Substitutions in a nanobody against a putative pterin-4-alpha-carbinolamine dehydratase

The target was a putative pterin-4-alpha-carbinolamine dehydratase from Actinomycetes, possibly one domain of the full protein.

Target sequence: MSLRTPLTSESVTERLGDTGWSGDTAEISRTYAVEYDTAIRIVAEVGVAAIELEHRPDIDIRWDRLRFAMTTHTAGDVVTELDFALAERINEIARRHGAQAVS

The site spanned a mostly helical surface, where the target's Ala49, Leu53, Ala85 and Leu86 lay among charged residues such as Glu52, Glu88 and Arg89. It also took in loop residues, including Glu54 and the stretch from Met1 to Arg4.

The binder was a 117-residue nanobody, with binding loops CDR1 to CDR3. Numbering ran sequentially along each chain.

Starting design: QVQLQESGGGLVEAGGSLRLSCLGSGLFSRVFLVGWFRQAPGKEREFVASIWRGSPVTNYADSVKGRFTISRDNAKNTVYLQMSSLKPEDTAVYYCAGAARGESDVWGQGTQVTVSS

This is the structural model for those sequences.
């Protein structure tokens, strides 16, 4: 087992509750209501973290919505501890920029 | 190459405390996330806690929340696991693991923690 080992459905459910993220064993995601300029600043910080991890979320900016989604492709397109480590980092970054989660 | 070495394990009575250390050497500056895992006899290795080296952000397994604290000292290339209110079910070999840029995960050799009742 490692930081890149697939998580069980029970573990994912628990960690979704702890982090405030949504999803299942295949993918986790969160969407924020945030104005465009702030979304760009959030994405810049998240991008640095993703590069450090070599673990990149899907990122969508659409008007006043910013969505992150991720899975671990090298583990067979399943959620791992690495995904939740990034999720908590995104939570911290978004909080500092005042973004409000809407899902 | 990155190398990790755990220390601080031992025998402790239920309700007691231990502090584990994970010392990184070699190219440890390339490690961005350090985690603790444990494996009890006859069970699969399970996640305990993790911490980013460049951020105070941490994660914990539900079974250890409120009892265990992960921390780091980047100047010493060391990550700690402070374990409190220990229970017999915490008995396991504890491993630290590091995720490094461009590499597979790195593991330490493990340190035994035994909690007696």
């Amino acid at each position: 087992m490692s930081l890149r080992t697939p998580l069980t459905s029970e573990s994912v459910t628990e960690r979704l509750g702890d982090t405030g993220w949504s999803g299942d064993t295949a993918e986790i995601s969160r969407t924020y209501a945030v104005e465009y300029d702030t979304a760009i600043r959030i994405v810049a910080e998240v991008g640095v973290a993703a590069i450090e991890l070599e673990h990149r979320p899907d990122i969508d900016i659409r008007w006043d919505r910013l969505r992150f989604a991720m899975t671990t492709h090298t583990a067979g397109d399943v959620v791992t501890e690495l995904d939740f480590a990034l999720a908590e980092r995104i939570n911290e970054i978004a909080r500092r920029h005042g973004a409000q989660a809407v899902s | 190459q990155v190398q990790l070495q755990e220390s601080g394990g031992g025998l402790v009575e239920a309700g007691g405390s231990l502090r584990l250390s994970c010392l990184g050497s070699g190219l440890f500056s390339r490690v961005f996330l350090v985690g603790w895992f444990r494996q009890a006899p006859g069970k699969e290795r399970e996640f305990v806690a993790s911490i980013w080296r460049g951020s105070p952000v941490t994660n914990y397994a539900d079974s250890v929340k409120g009892r265990f604290t992960i921390s780091r000292d980047n100047a010493k290339n060391t990550v700690y696991l402070q374990m409190s209110s220990l229970k017999p079910e915490d008995t396991a070999v504890y491993y630290c693991a590091g995720a490094a840029r461009g590499e597979s995960d790195v593991w330490g050799q493990g340190t035994q923690v035994t909690v007696s009742s």

All structures and binding outcomes here were computed rather than measured. Each step altered the baseline, meaning the best design so far.

Step 1 changed the binder's Phe32 to Leu in CDR1 and Ser104 to Val in CDR3, leaving predicted affinity about the same. Leucine rested against the target's Glu52 and Leu53 as phenylalanine had, while valine made no lasting contact. The binder's Asp105 lost its bonds to target Leu3 and Arg4. The baseline stayed.

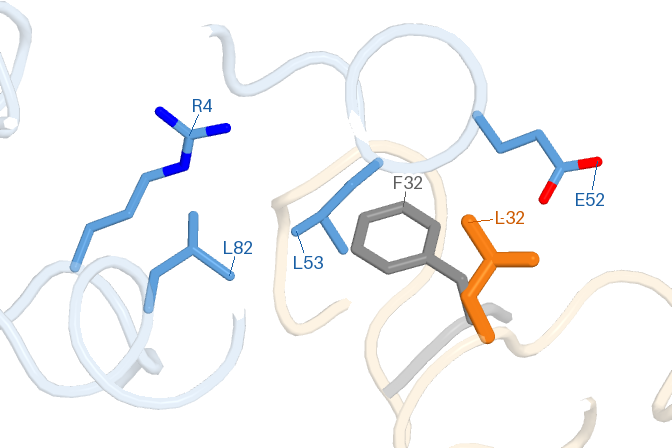
Phe32 to Leu near target Glu52 and Leu53, with the old side chain gray, the new one orange and target residues blue. In every panel, a dashed line is a polar contact in that particular model; the text counts only contacts that most of the models share.

Step 2 paired Phe32 to Pro with Leu33 to Ala in CDR1, and was predicted to diminish binding. Leu33 had covered the target's Leu3 and Ala85, nonpolar contacts that alanine might be too short to keep. The variant could not be placed reliably, however, and neither substitution could be singled out.

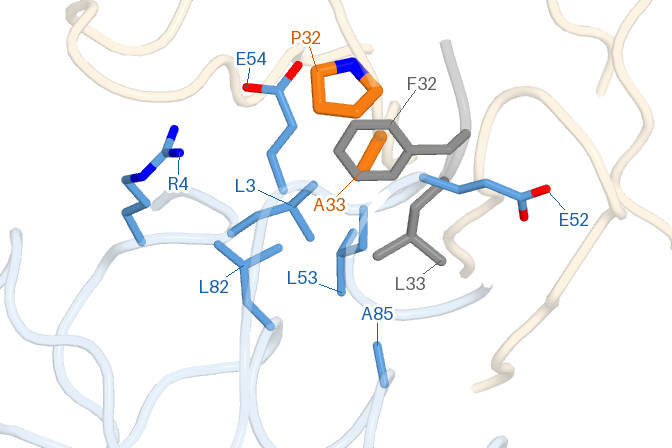
Phe32 to Pro and Leu33 to Ala, with target Leu3, Glu52, Leu53 and Ala85.

Step 3, Trp52 to Val in CDR2 plus Ala100 to Trp in CDR3, gave what was expected to be a weaker binder. The binder's Trp52 had lain against target Ala49, Leu53, Ala85, Leu86 and Arg89, hydrogen bonding to the Ala85 backbone, whereas Ala100 only grazed Arg4. Valine could hardly replace that broad ring, though the paired substitutions and an uncertain pose left the cause open.

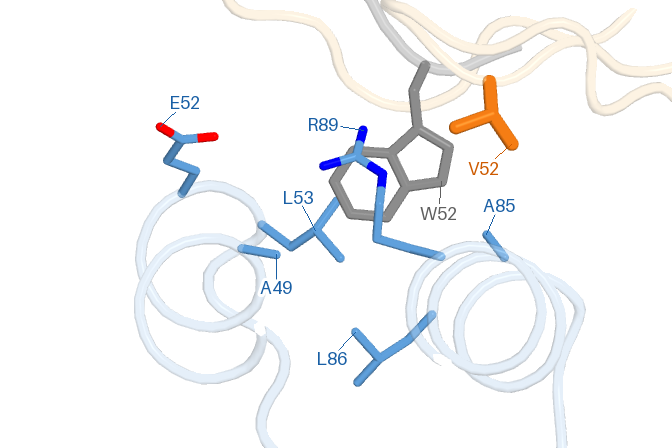
Trp52 to Val, with target Ala49, Leu53, Ala85, Leu86 and Arg89.

In step 4, Leu33 to Gly and Gly102 to Asn made the nanobody less likely to bind, by the model. One removed the side chain touching target Leu3 and Ala85. The other added a side chain where the CDR3 backbone had hydrogen bonded to target Glu54. Either could have mattered, and no dependable pose emerged.

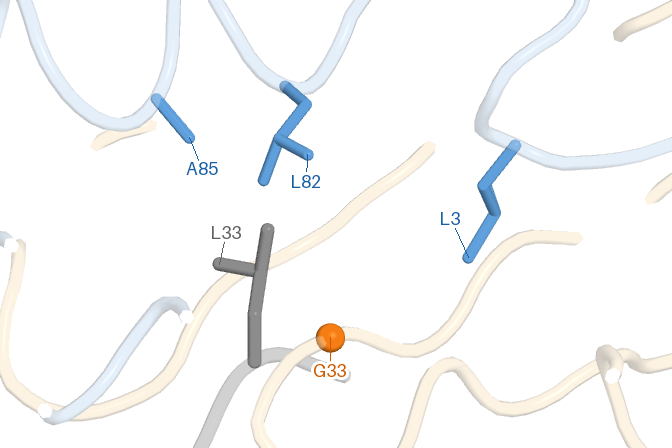
Leu33 to Gly, with target Leu3, Leu82 and Ala85.

Step 5 tried Gly102 to Tyr alone, which was computed to be unfavorable. The new arrangement was unresolved, but a large ring may have crowded the backbone's approach to target Glu54.

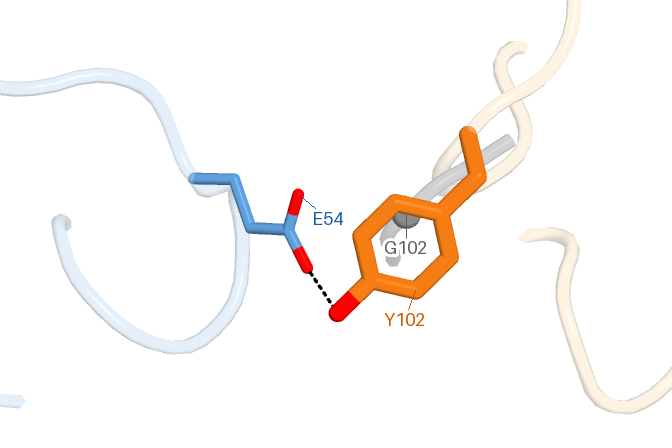
Gly102 to Tyr, with target Glu54.

With Ser104 to Lys and Asp105 to His in step 6, predicted affinity decreased. Ser104 had only brushed target Arg4, but Asp105 had formed a salt bridge with it and hydrogen bonds to Ser2 and the Leu3 backbone. Removing an acid and adding a base beside an arginine plausibly hurt, although the model gave no trustworthy pose.

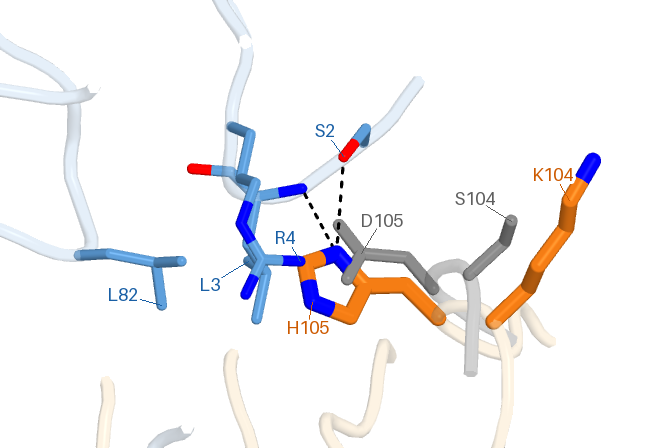
Ser104 to Lys and Asp105 to His, with target Ser2, Leu3 and Arg4.

Step 7 combined Ser55 to Arg in CDR2 with Gly102 to Ala, and predicted affinity hardly moved. The original residues had met target Arg89 and Glu54, respectively. Position 102 might therefore accept a small side chain, but the variant's placement was doubtful. The starting design remained the baseline.

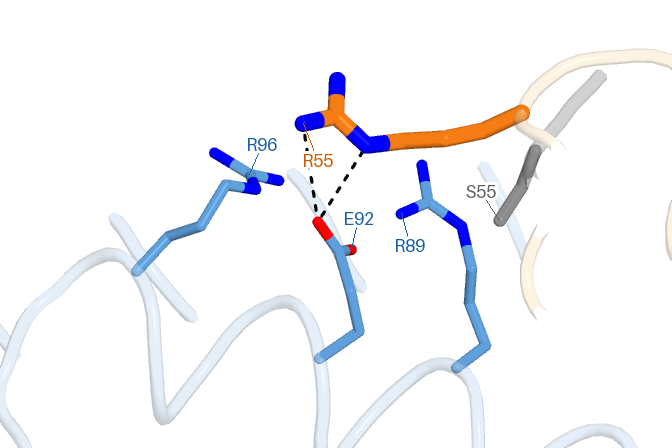
Ser55 to Arg, with target Arg89, Glu92 and Arg96.

Step 8 introduced Phe32 to Ile and, in CDR2, Gly54 to Ser, together predicted to boost binding. Isoleucine kept the contacts with target Glu52 and Leu53. Where glycine had merely skimmed target Arg89, serine offered a hydroxyl that hydrogen bonded to Glu52. The binder's Asn59 also gained a bond to the target's Phe84 backbone. Credit could not be divided, and both substitutions entered the baseline.

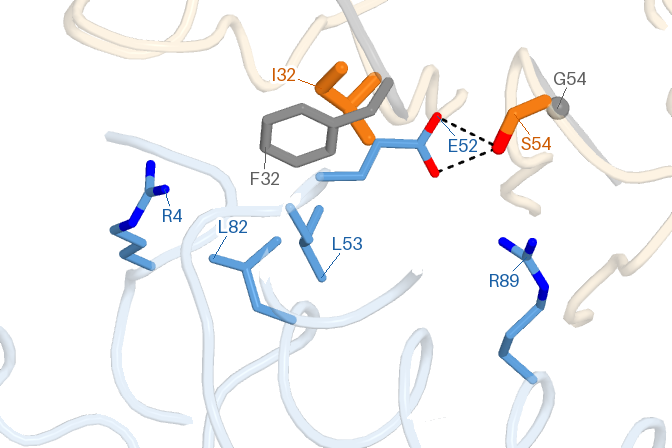
Phe32 to Ile and Gly54 to Ser, with target Glu52, Leu53 and Arg89.

After step 9, Ile32 to Leu, the design was expected to be a weaker binder. Leucine touched the same target residues, and the binder's Asp105 gained a hydrogen bond to the Arg4 backbone. However, binder Ser54 lost its bond to target Glu52, and Gly102 its bond to target Glu54. The different branching may have nudged neighboring loops in this design, so isoleucine stayed.

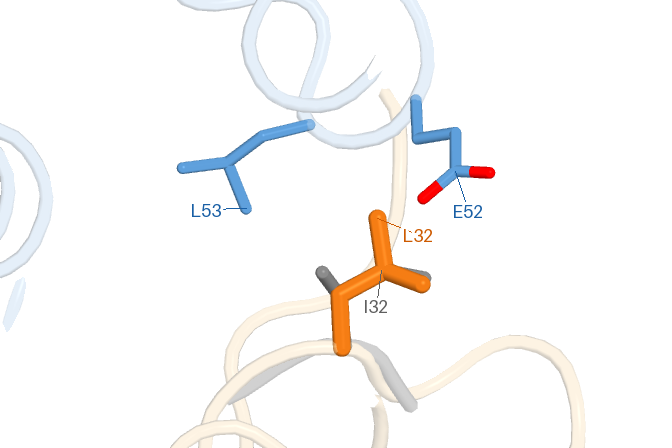
Ile32 to Leu, with target Glu52 and Leu53.

Step 10 changed Ala97 to Val and Glu103 to Asp in CDR3, and predicted affinity increased. Valine settled against target Leu3, which alanine had scarcely reached. Glutamate had lacked a stable partner, but the shorter aspartate formed a salt bridge with target Arg4. Hydrogen bonds also appeared from binder Ser54 to target Arg89 and from the binder's Ser104 backbone to Arg4. Either substitution could have helped, and both were carried forward.

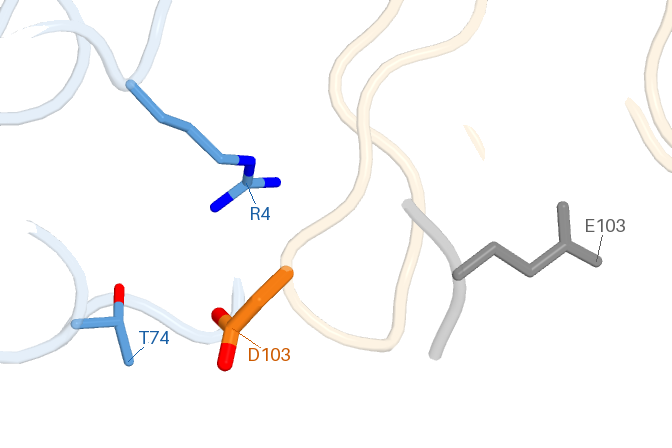
Glu103 to Asp, with target Arg4 and Thr74 and the old binder laid onto the new pose.

Trp52 to Arg, in step 11, was predicted to diminish binding sharply, and left no credible pose. It exchanged a flat aromatic ring for a flexible positive chain, probably a poor match for the target's nonpolar patch and adjacent Arg89. Tryptophan was retained.

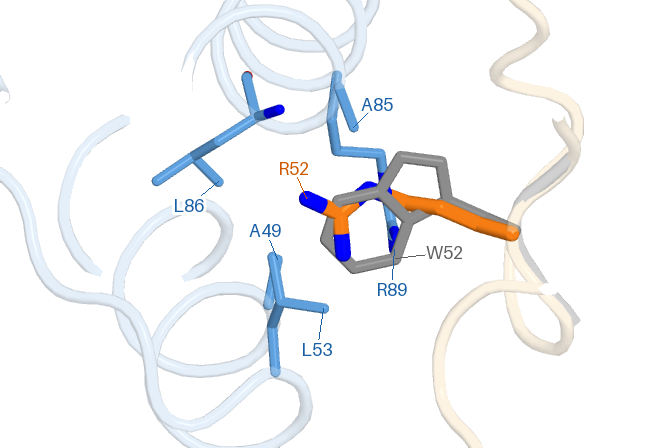
Trp52 to Arg, laid onto the earlier design's pose, with target Ala49, Leu53, Ala85, Leu86 and Arg89.

Step 12, Ala100 to Leu, was computed to be favorable. Both residues bonded to target Arg4 through their backbone, so direct contacts did not explain the gain. Binder Arg101 acquired a hydrogen bond to the target's Ile51 backbone, while Ser54 lost its bond to Arg89. Leucine, which may have helped shape CDR3, joined the baseline.

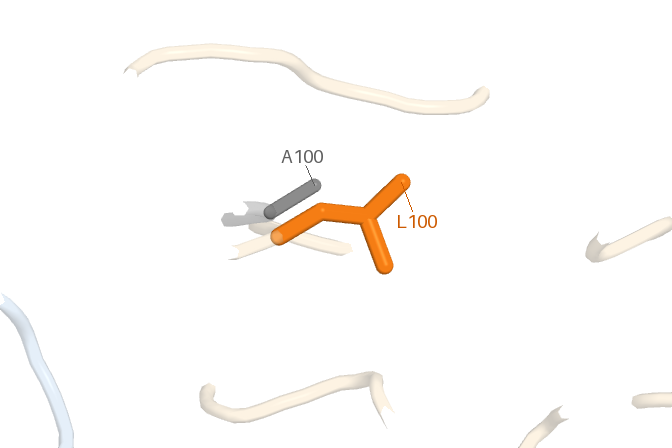
Ala100 to Leu, with no target residue close enough to be drawn.

Ile32 to Pro in step 13 made the nanobody more likely to bind, by the model, and was kept. Proline still lay against target Glu52 and Leu53. Around it, binder Leu33 reached Leu53, Ser54 regained Arg89, and Asp103 hydrogen bonded to target Thr74, suggesting a small resettling of the loops. This cast suspicion on Leu33 to Ala in step 2, though the surrounding sequence had since changed.

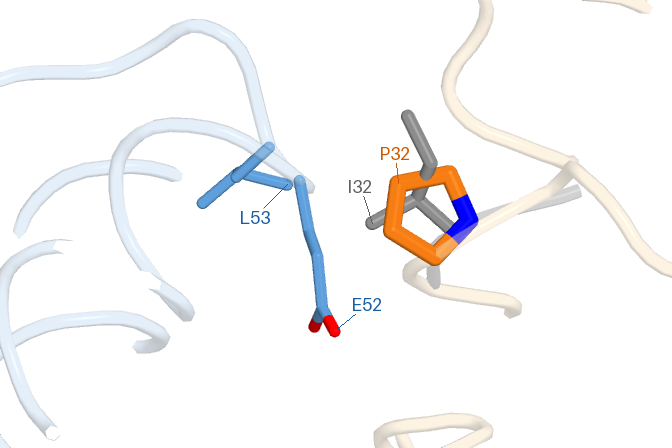
Ile32 to Pro, with target Glu52 and Leu53.

Step 14, Asp103 to Asn, was computed to be roughly neutral. The salt bridge to target Arg4 became a hydrogen bond, and the Thr74 contacts persisted. A polar group of this size apparently sufficed without the charge. The baseline kept aspartate.

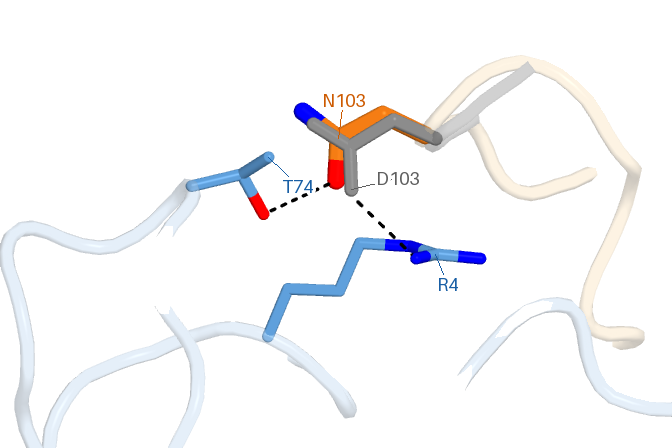
Asp103 to Asn, with target Arg4 and Thr74.

Step 15 took Pro32 to Phe, with little change in predicted affinity. Phenylalanine touched target Glu52 but no longer Leu53. That such different residues performed alike argued against any need for proline's rigidity, though proline stayed.

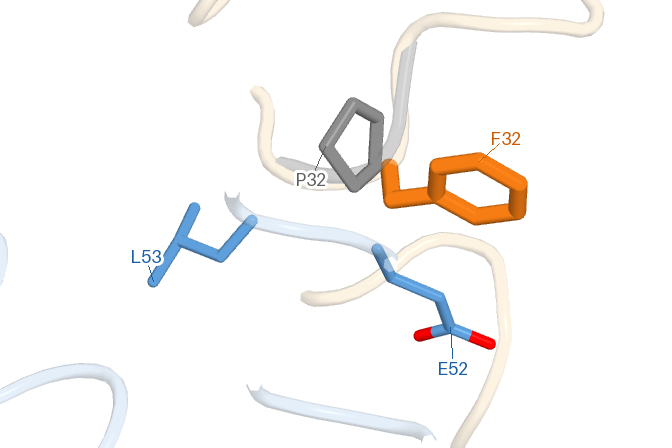
Pro32 to Phe, with target Glu52 and Leu53.

With Ser55 to Asp in step 16, the design was expected to bind about as well as the baseline. Aspartate preserved serine's contact with target Arg89 and added salt bridges to Arg89 and Arg96. The cost of drawing charges out of water may have offset these pairings. Serine remained.

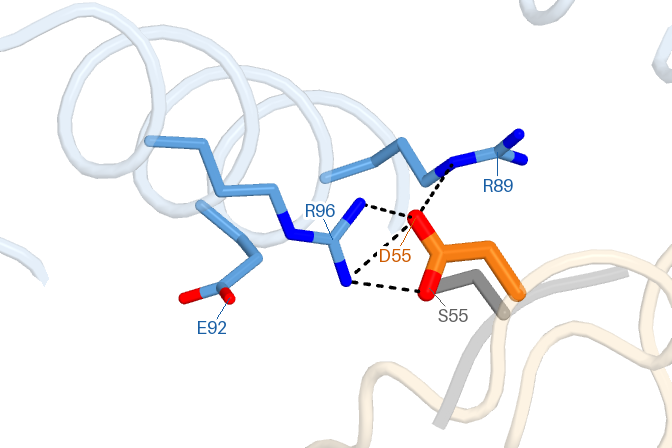
Ser55 to Asp, with target Arg89, Glu92 and Arg96.

In step 17, Asp105 to Asn caused a large decrease in predicted affinity and was not kept. The salt bridge to target Arg4 gave way to a hydrogen bond, and the binder's framework Arg45 lost its bond to the target's Met1 backbone. Since asparagine is nearly the same shape, charge seemed important here, in agreement with step 6 and in contrast to position 103.

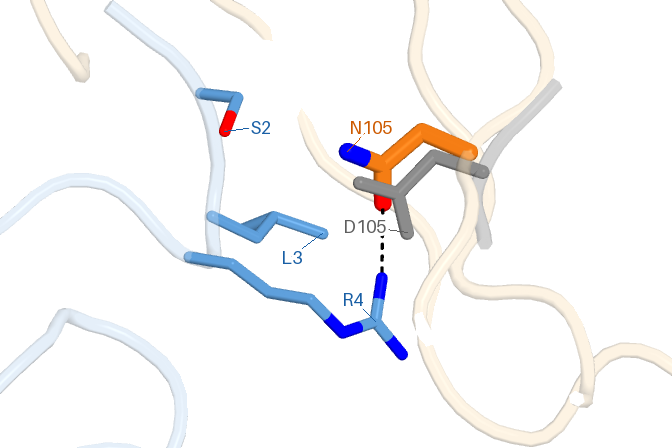
Asp105 to Asn, with target Ser2, Leu3 and Arg4.

The best design came from step 13 and carried Pro32, Ser54, Val97, Leu100 and Asp103. It was expected to be a far stronger binder than the starting design, and its interface was modelled with confidence.

Final design: QVQLQESGGGLVEAGGSLRLSCLGSGLFSRVPLVGWFRQAPGKEREFVASIWRSSPVTNYADSVKGRFTISRDNAKNTVYLQMSSLKPEDTAVYYCVGALRGDSDVWGQGTQVTVSS

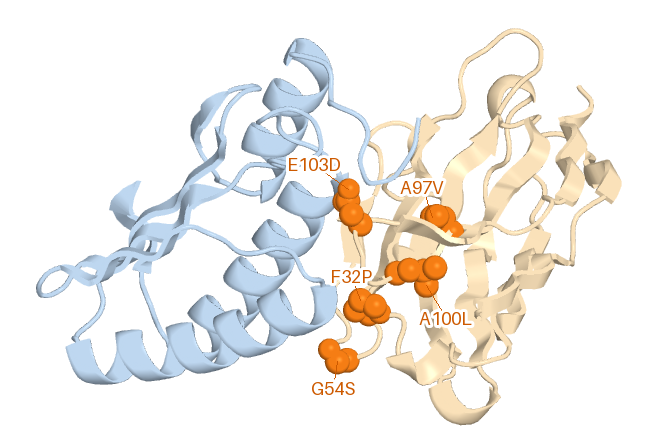
The whole final complex, with the target pale blue, the binder pale orange and side chains that differ from the start as orange spheres.

For this target, the predictions most clearly favored a binder with tryptophan at position 52, covering the target's patch around Leu53 and Ala85, and aspartate at 105, facing target Arg4. Supporting these were binder Leu33 and Val97 on nonpolar surfaces, a serine hydroxyl at 54 between target Glu52 and Arg89, and aspartate or asparagine at 103. The contributions of Leu33, Ser54 and Val97 were never isolated. Leucine at 100 seemed to help indirectly, and position 32 suited proline or phenylalanine in the final sequence. Framework residues such as Phe37, Phe47 and Lys65 also made contact but went untested.

The predictions disfavored replacing the binder's Trp52, neutralizing Asp105, putting bulk at 102 and, less certainly, shrinking Leu33. Extra salt bridges from position 55 brought no computed gain, so the value of a charge depended on exactly where it sat.